# A nanobody against a Bifidobacterium transcription regulator

The target, a transcription regulator from Bifidobacterium: MRLVLQQMTYFVAVVEEGTFLRAAERCNISQSAISQQIKALEGRLGVPLLRRSGRGFELTEAGEYFYNRSRSLLRSVDTLTKRTREIGDQAHSSLAVGYLHLSARLNSCKR

The starting nanobody, numbered sequentially like the target: QVQLVESGGGLVQAGGSLRLSCAASERLSSRATMGWFRQAPGKEREFVAAIFLRFGTTDYADSVKGRFTISRDNNKNTISLQMNSLKPEDTAVYYCAALERYADPERESNYDHWGQGTQVTVSS

Nothing here is measured in a lab; every structure and outcome is a computed prediction.

## The CDR2 and CDR3 loops

Trial 1. With the starting nanobody as the reference, does mutating aspartate 59 to lysine and tyrosine 102 to leucine damage binding?

Prediction: It does, severely, and no reliable pose emerges. In the reference, binder Asp59 forms salt bridges with target Arg71 and Arg75, while binder Tyr102 rests against target Val15, Leu59, Glu64 and Tyr67. Lysine may repel the arginines, and leucine may fill the tyrosine's space poorly.

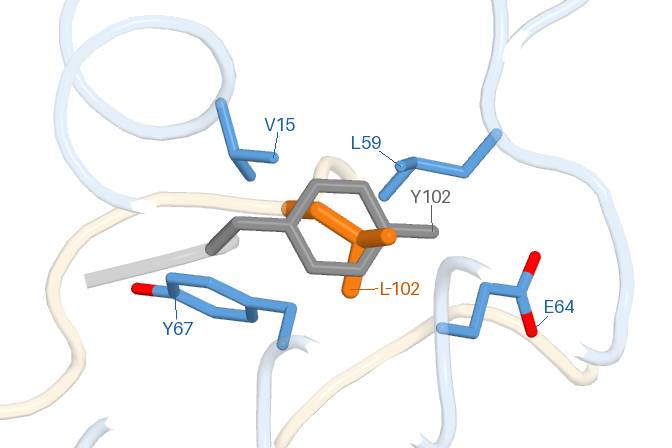
Tyrosine 102 to leucine near target Val15, Leu59, Glu64 and Tyr67, with the old side chain gray, the new orange and target residues blue. Here and below, any dashes link polar atoms that lie close in one sampled model; the text counts only contacts that most of the models share.

Trial 2. Does mutating phenylalanine 52 to leucine and alanine 103 to arginine help or hurt?

Prediction: Neither, so the reference stays. Binder Leu52 keeps the phenylalanine's contact with target Asn68. Binder Arg103 loses alanine's backbone hydrogen bond to target Tyr67 and only grazes the surface, so that bond seems dispensable here.

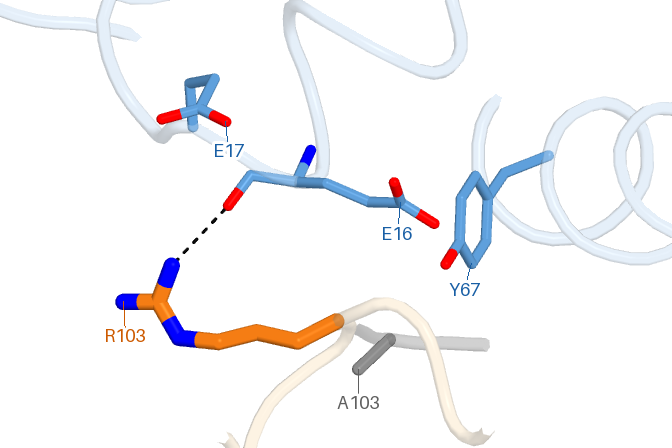
Alanine 103 to arginine near target Glu16, Glu17 and Tyr67.

Trial 3. Will aspartate 59 to arginine with tyrosine 102 to lysine let the binder engage the target more strongly?

Prediction: No, far less strongly, with no dependable pose. One new positive charge would face the target's arginines and the other a largely hydrophobic patch. Either could be responsible.

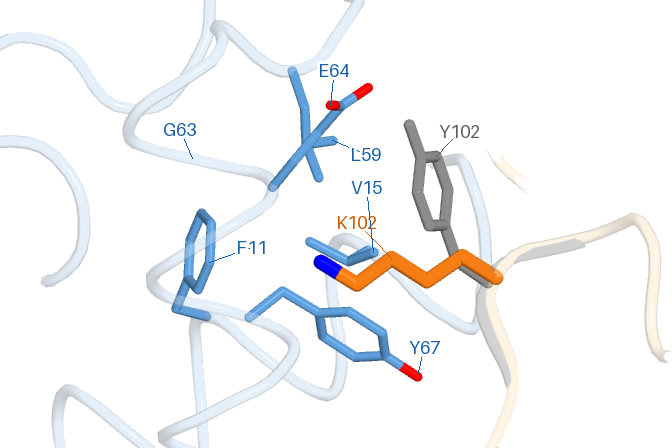
Tyrosine 102 to lysine, overlaid on the reference pose near target Val15, Leu59, Glu64 and Tyr67.

Trial 4. Is binding damaged by tyrosine 102 to serine with glutamate 106 to aspartate?

Prediction: It is, badly, and the binder's placement becomes uncertain. Serine is probably too small to cover the patch under the ring. Aspartate keeps the charge of binder Glu106 but may fall short of its salt-bridge partner, target Arg75.

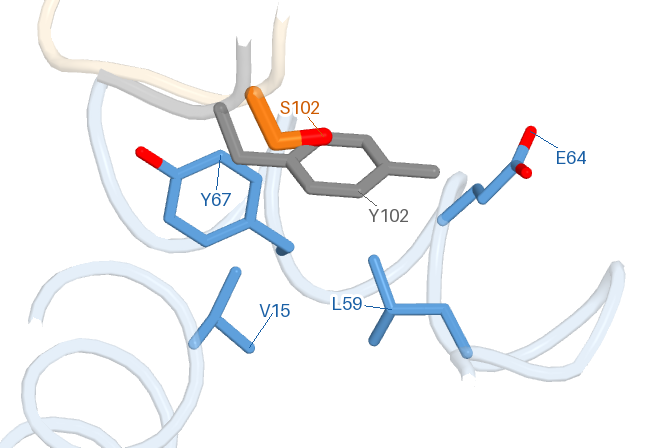
Tyrosine 102 to serine near target Val15, Leu59, Glu64 and Tyr67.

Trial 5. Do proline 105 to asparagine and glutamate 106 to tyrosine together help or hurt?

Prediction: They hurt greatly, leaving no trustworthy pose. Binder Pro105 lies against target Arg71 in the reference and may also stiffen CDR3. This pair removes both that ring and the salt bridge to target Arg75.

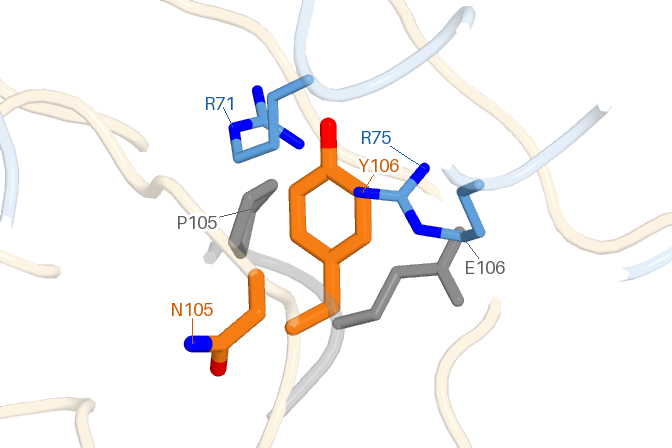
Proline 105 to asparagine and glutamate 106 to tyrosine, overlaid on the reference pose near target Arg71 and Arg75.

## The aromatic side chains and their neighbors

Trial 6. Will tyrosine 102 to phenylalanine alone strengthen the binder's hold?

Prediction: No, it holds about as strongly, and the reference stays. The ring still meets target Val15, Leu59, Glu64 and Tyr67, losing only the hydrogen bond to Glu64. The hydroxyl therefore appears to contribute little.

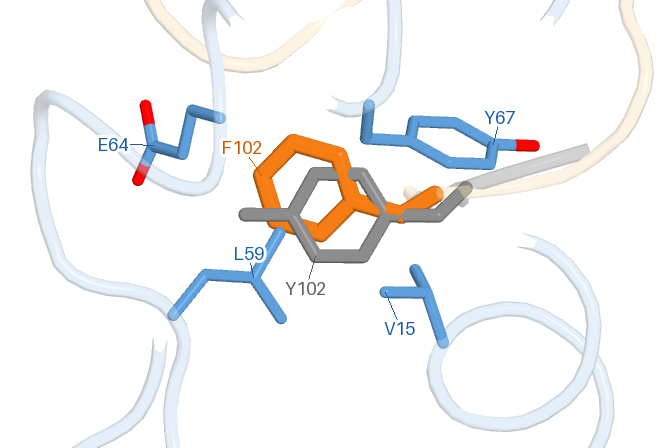
Tyrosine 102 to phenylalanine near target Val15, Leu59, Glu64 and Tyr67.

Trial 7. Does phenylalanine 55 to tyrosine with aspartate 104 to asparagine damage binding?

Prediction: It doesn't; binding is stable, and the reference stays. Binder Phe55 spans target Glu61, Glu64 and Tyr65, whereas tyrosine concentrates on Glu64 and hydrogen-bonds to it. Binder Asn104 gives up the salt bridge to target Arg71. The new bond may offset that loss.

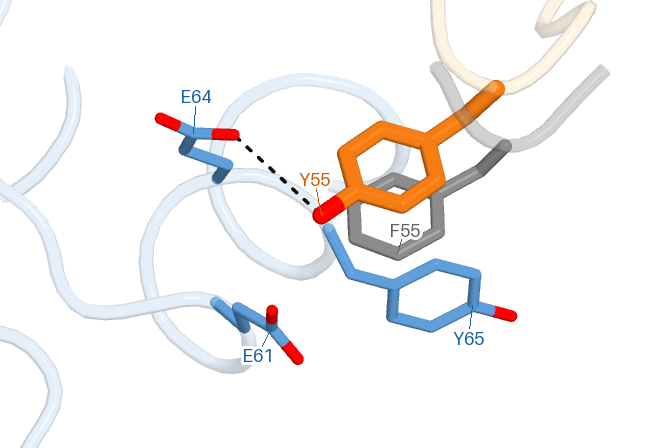
Phenylalanine 55 to tyrosine near target Glu61, Glu64 and Tyr65.

Trial 8. Does mutating phenylalanine 55 to lysine and aspartate 59 to tyrosine help or hurt?

Prediction: It hurts greatly, and no clear pose forms. Lysine might suit the target's glutamates, but it lacks phenylalanine's broad nonpolar face, and tyrosine cannot replace aspartate's salt bridges.

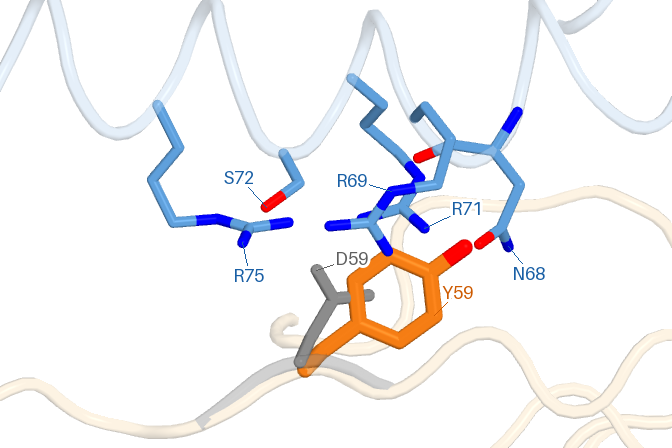
Aspartate 59 to tyrosine, overlaid on the reference pose near target Arg71, Ser72 and Arg75.

Trial 9. Will phenylalanine 52 to tryptophan with phenylalanine 55 to isoleucine tighten the interaction?

Prediction: No, it is about as strong, and the reference stays. Binder Trp52 trades target Asn68 for Glu64 and Tyr67. Binder Ile55 touches the same target residues as phenylalanine, suggesting that nonpolar bulk suffices in this setting.

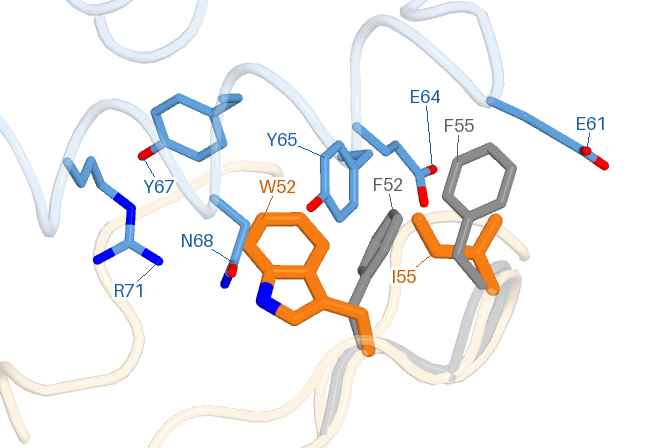
Phenylalanine 52 to tryptophan and phenylalanine 55 to isoleucine near target Glu61, Glu64, Tyr65, Tyr67 and Asn68, with the old binder overlaid on the new pose.

Trial 10. Does binding suffer with phenylalanine 52 to tryptophan and aspartate 59 to tryptophan?

Prediction: It does, plainly, and the pose is unreliable. Since binder Trp52 is tolerated in trial 9, suspicion falls on position 59, where a bulky neutral ring replaces the acid facing the target's arginines.

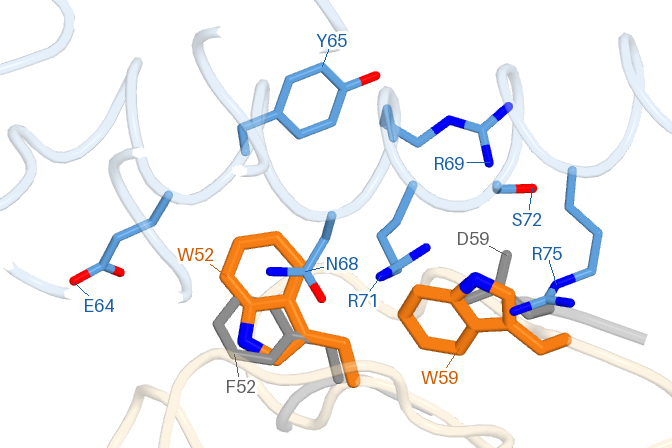
Phenylalanine 52 and aspartate 59 to tryptophan near target Glu64, Asn68, Arg71 and Arg75.

Trial 11. Does phenylalanine 52 to serine alone help or hurt?

Prediction: It helps, and this becomes the reference. Serine only brushes target Asn68, which binder Thr57 now contacts, while binder Arg31 loses its salt bridge to target Glu64. The smaller side chain may let CDR2 settle differently, but the contacts do not clearly explain the gain.

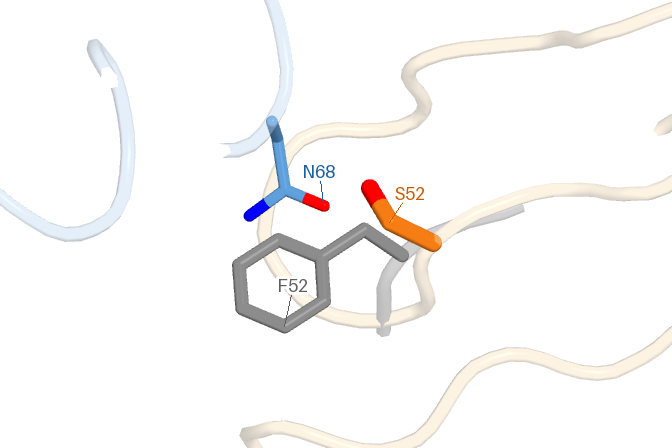
Phenylalanine 52 to serine near target Asn68.

## CDR2 against the target's helix

Trial 12. Will arginine 54 to proline with aspartate 59 to glutamate make the binder engage more strongly?

Prediction: Yes, more strongly, and both mutations join the reference. Proline surrenders salt bridges to target Glu61 and Glu64. However, where aspartate pairs with target Arg71 and hydrogen-bonds to Ser72, the longer glutamate reaches Arg69, Arg71 and Arg75. Binder Ser52 and the Phe55 backbone also gain hydrogen bonds, to target Asn68 and Glu64 respectively. Longer reach and a reshaped loop may both contribute.

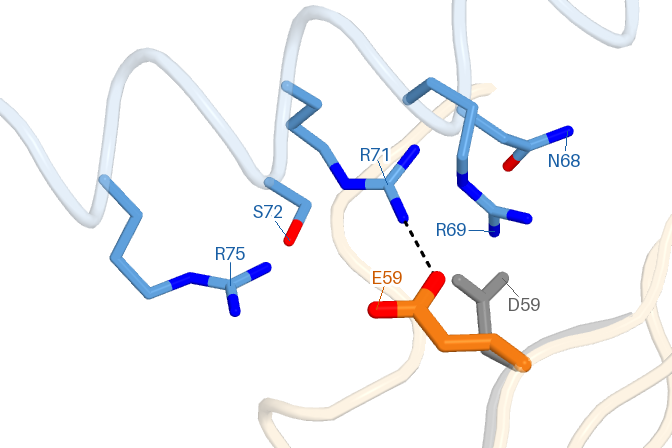
Aspartate 59 to glutamate near target Arg69, Arg71, Ser72 and Arg75, with the old binder overlaid on the new pose.

Trial 13. Does proline 54 to arginine with phenylalanine 55 to tryptophan damage binding?

Prediction: It does; binding suffers. Arginine regains its salt bridges and tryptophan extends to target Asn68, but the pose shifts. Hydrogen bonds from binder Ser52 to target Asn68 and from the binder's Gly56 backbone to target Glu64 disappear. The loop's fit seems to outweigh extra charge pairs.

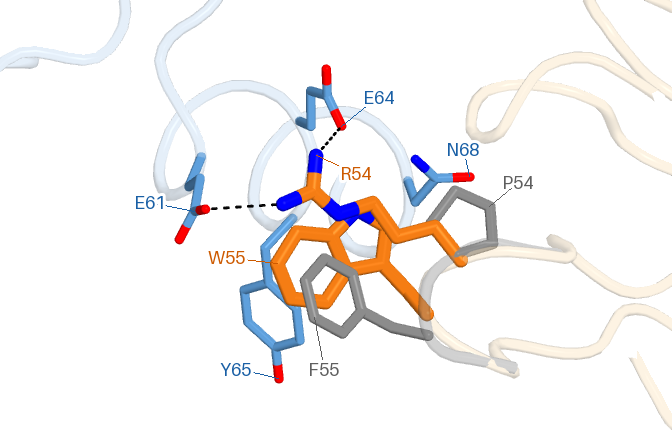
Proline 54 to arginine and phenylalanine 55 to tryptophan near target Glu61, Glu64, Tyr65 and Asn68, with the old binder overlaid on the new pose.

## The CDR3 face and CDR2 beside it

Trial 14. Do alanine 103 to aspartate and glutamate 106 to isoleucine help or hurt?

Prediction: They help, and both enter the reference. Binder Asp103 keeps the backbone hydrogen bond to target Tyr67, adds another to Arg71 and forms a salt bridge with Arg111, despite the like charge of target Glu16 nearby. Binder Ile106 replaces a salt bridge to target Arg75 with nonpolar contact, probably along the arginine's stalk. Neither mutation can take sole credit.

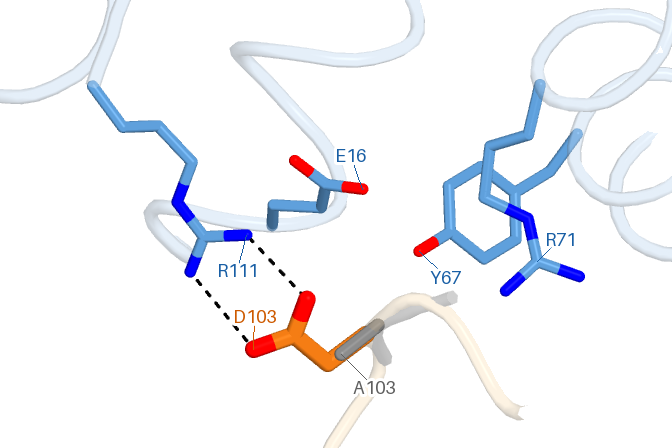
Alanine 103 to aspartate near target Glu16, Tyr67, Arg71 and Arg111.

Trial 15. Will tyrosine 102 to proline with aspartate 103 to glutamate strengthen engagement?

Prediction: No, it weakens. Proline retains target Val15 and Tyr67 but no longer reaches Leu59. Glutamate keeps the salt bridge to target Arg111 but loses the backbone hydrogen bond to Arg71. Either loss could matter.

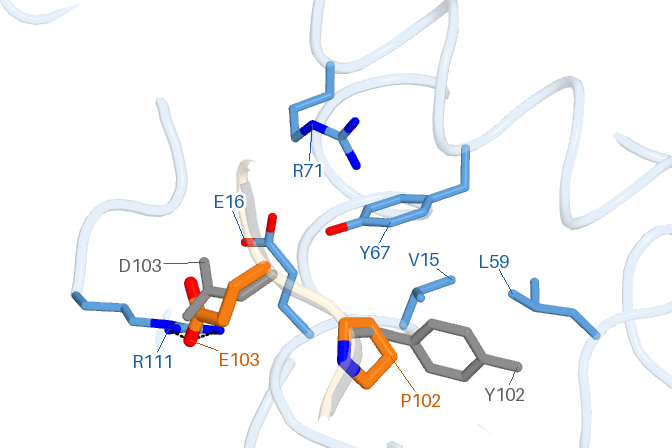
Tyrosine 102 to proline and aspartate 103 to glutamate near target Val15, Leu59, Tyr67, Arg71 and Arg111.

Trial 16. Is binding harmed by phenylalanine 55 to lysine with tyrosine 102 to phenylalanine?

Prediction: It is, severely, with no convincing pose. Binder Phe102 is harmless alone in trial 6, although in an earlier background. Lysine is thus the likelier cause, removing the ring that lies over target Thr60, Glu61 and Glu64.

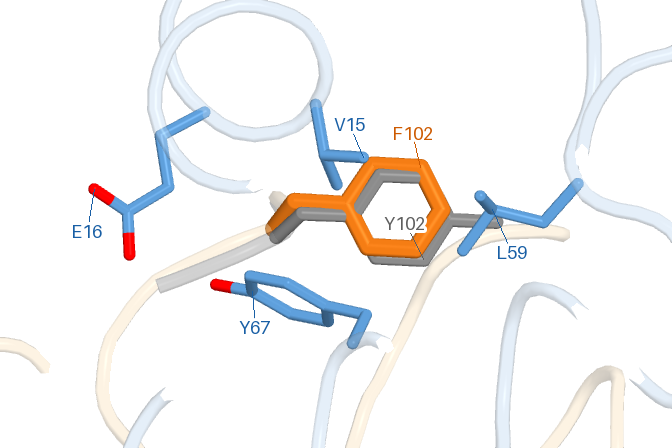
Tyrosine 102 to phenylalanine, overlaid on the reference pose near target Val15, Glu16, Leu59 and Tyr67.

Trial 17. Does phenylalanine 55 to leucine alone help or hurt?

Prediction: It hurts. Leucine keeps only target Glu61, and the backbone hydrogen bonds from binder positions 55 and 56 to target Glu64 vanish. Although isoleucine is tolerated in trial 9, the remodeled loop appears to depend on the ring.

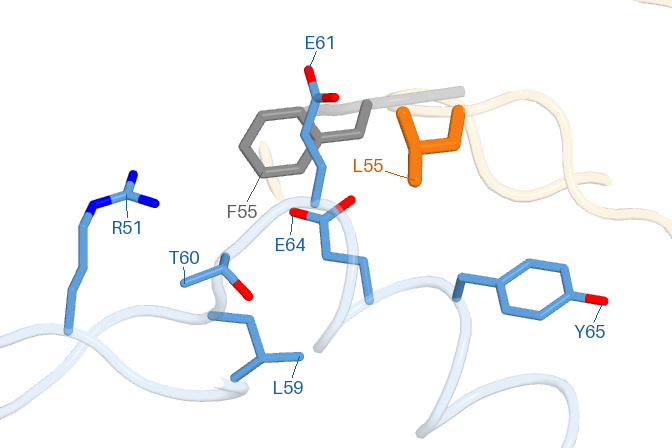
Phenylalanine 55 to leucine near target Thr60, Glu61 and Glu64.

Trial 18. Will threonine 58 to isoleucine with aspartate 104 to asparagine let the binder engage more strongly?

Prediction: No, far less strongly. Binder Asn104 still touches target Arg71 but forfeits salt bridges to Arg71 and Arg75. The same mutation is tolerated in trial 7, so the charge may matter more now that binder Glu106 is gone. Neither residue at binder position 58 steadily contacts the target, yet isoleucine could disturb CDR2, which loses some contacts.

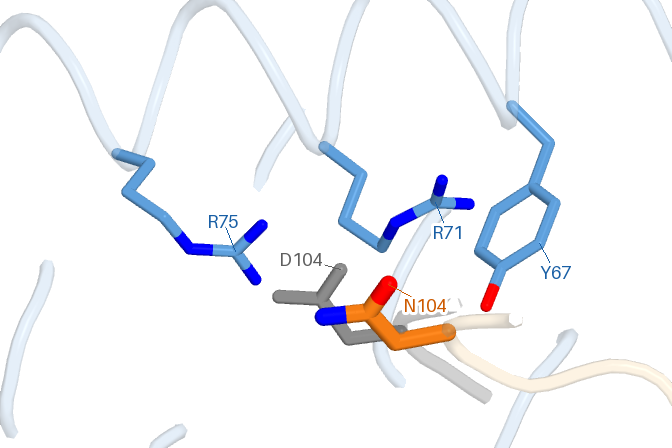
Aspartate 104 to asparagine near target Tyr67, Arg71 and Arg75.

## What this target wants

The best design comes from trial 14 and is predicted to bind far better than the start, with a confidently modeled interface. It carries Ser52, Pro54, Glu59, Asp103 and Ile106.

Its sequence: QVQLVESGGGLVQAGGSLRLSCAASERLSSRATMGWFRQAPGKEREFVAAISLPFGTTEYADSVKGRFTISRDNNKNTISLQMNSLKPEDTAVYYCAALERYDDPIRESNYDHWGQGTQVTVSS

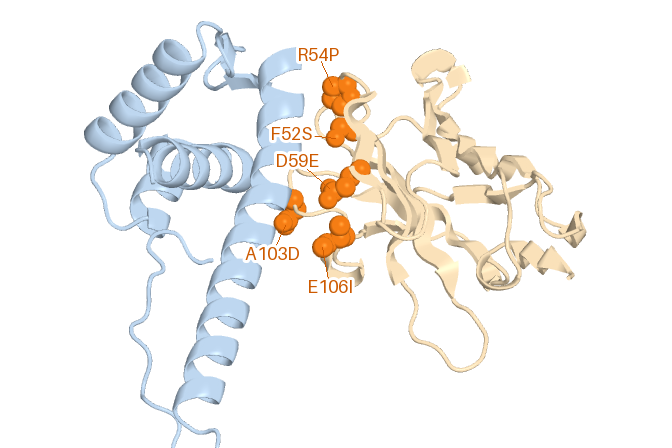
The final complex, with the target pale blue, the binder pale orange and side chains that differ from the start as orange spheres.

The predictions favor acids facing the target's arginines: binder Glu59 and Asp104 toward Arg71 and Arg75, and Asp103 toward Arg111. Binder Pro105 and Ile106 add nonpolar contact with target Arg71 and Arg75. An aromatic ring at binder position 102 suits target Val15, Leu59 and Tyr67.

Around target Glu64, the predictions favor fit over charge: a small serine at binder position 52, proline at 54 and phenylalanine at 55, with Gly56 and Thr57 supplying hydrogen bonds.

They disfavor leucine at binder position 55 in the final loop. With less certainty, because these mutations come in pairs, they also disfavor basic or aromatic residues at 59, non-aromatic residues at 102, lysine at 55 and a neutral residue at 104 in the final design.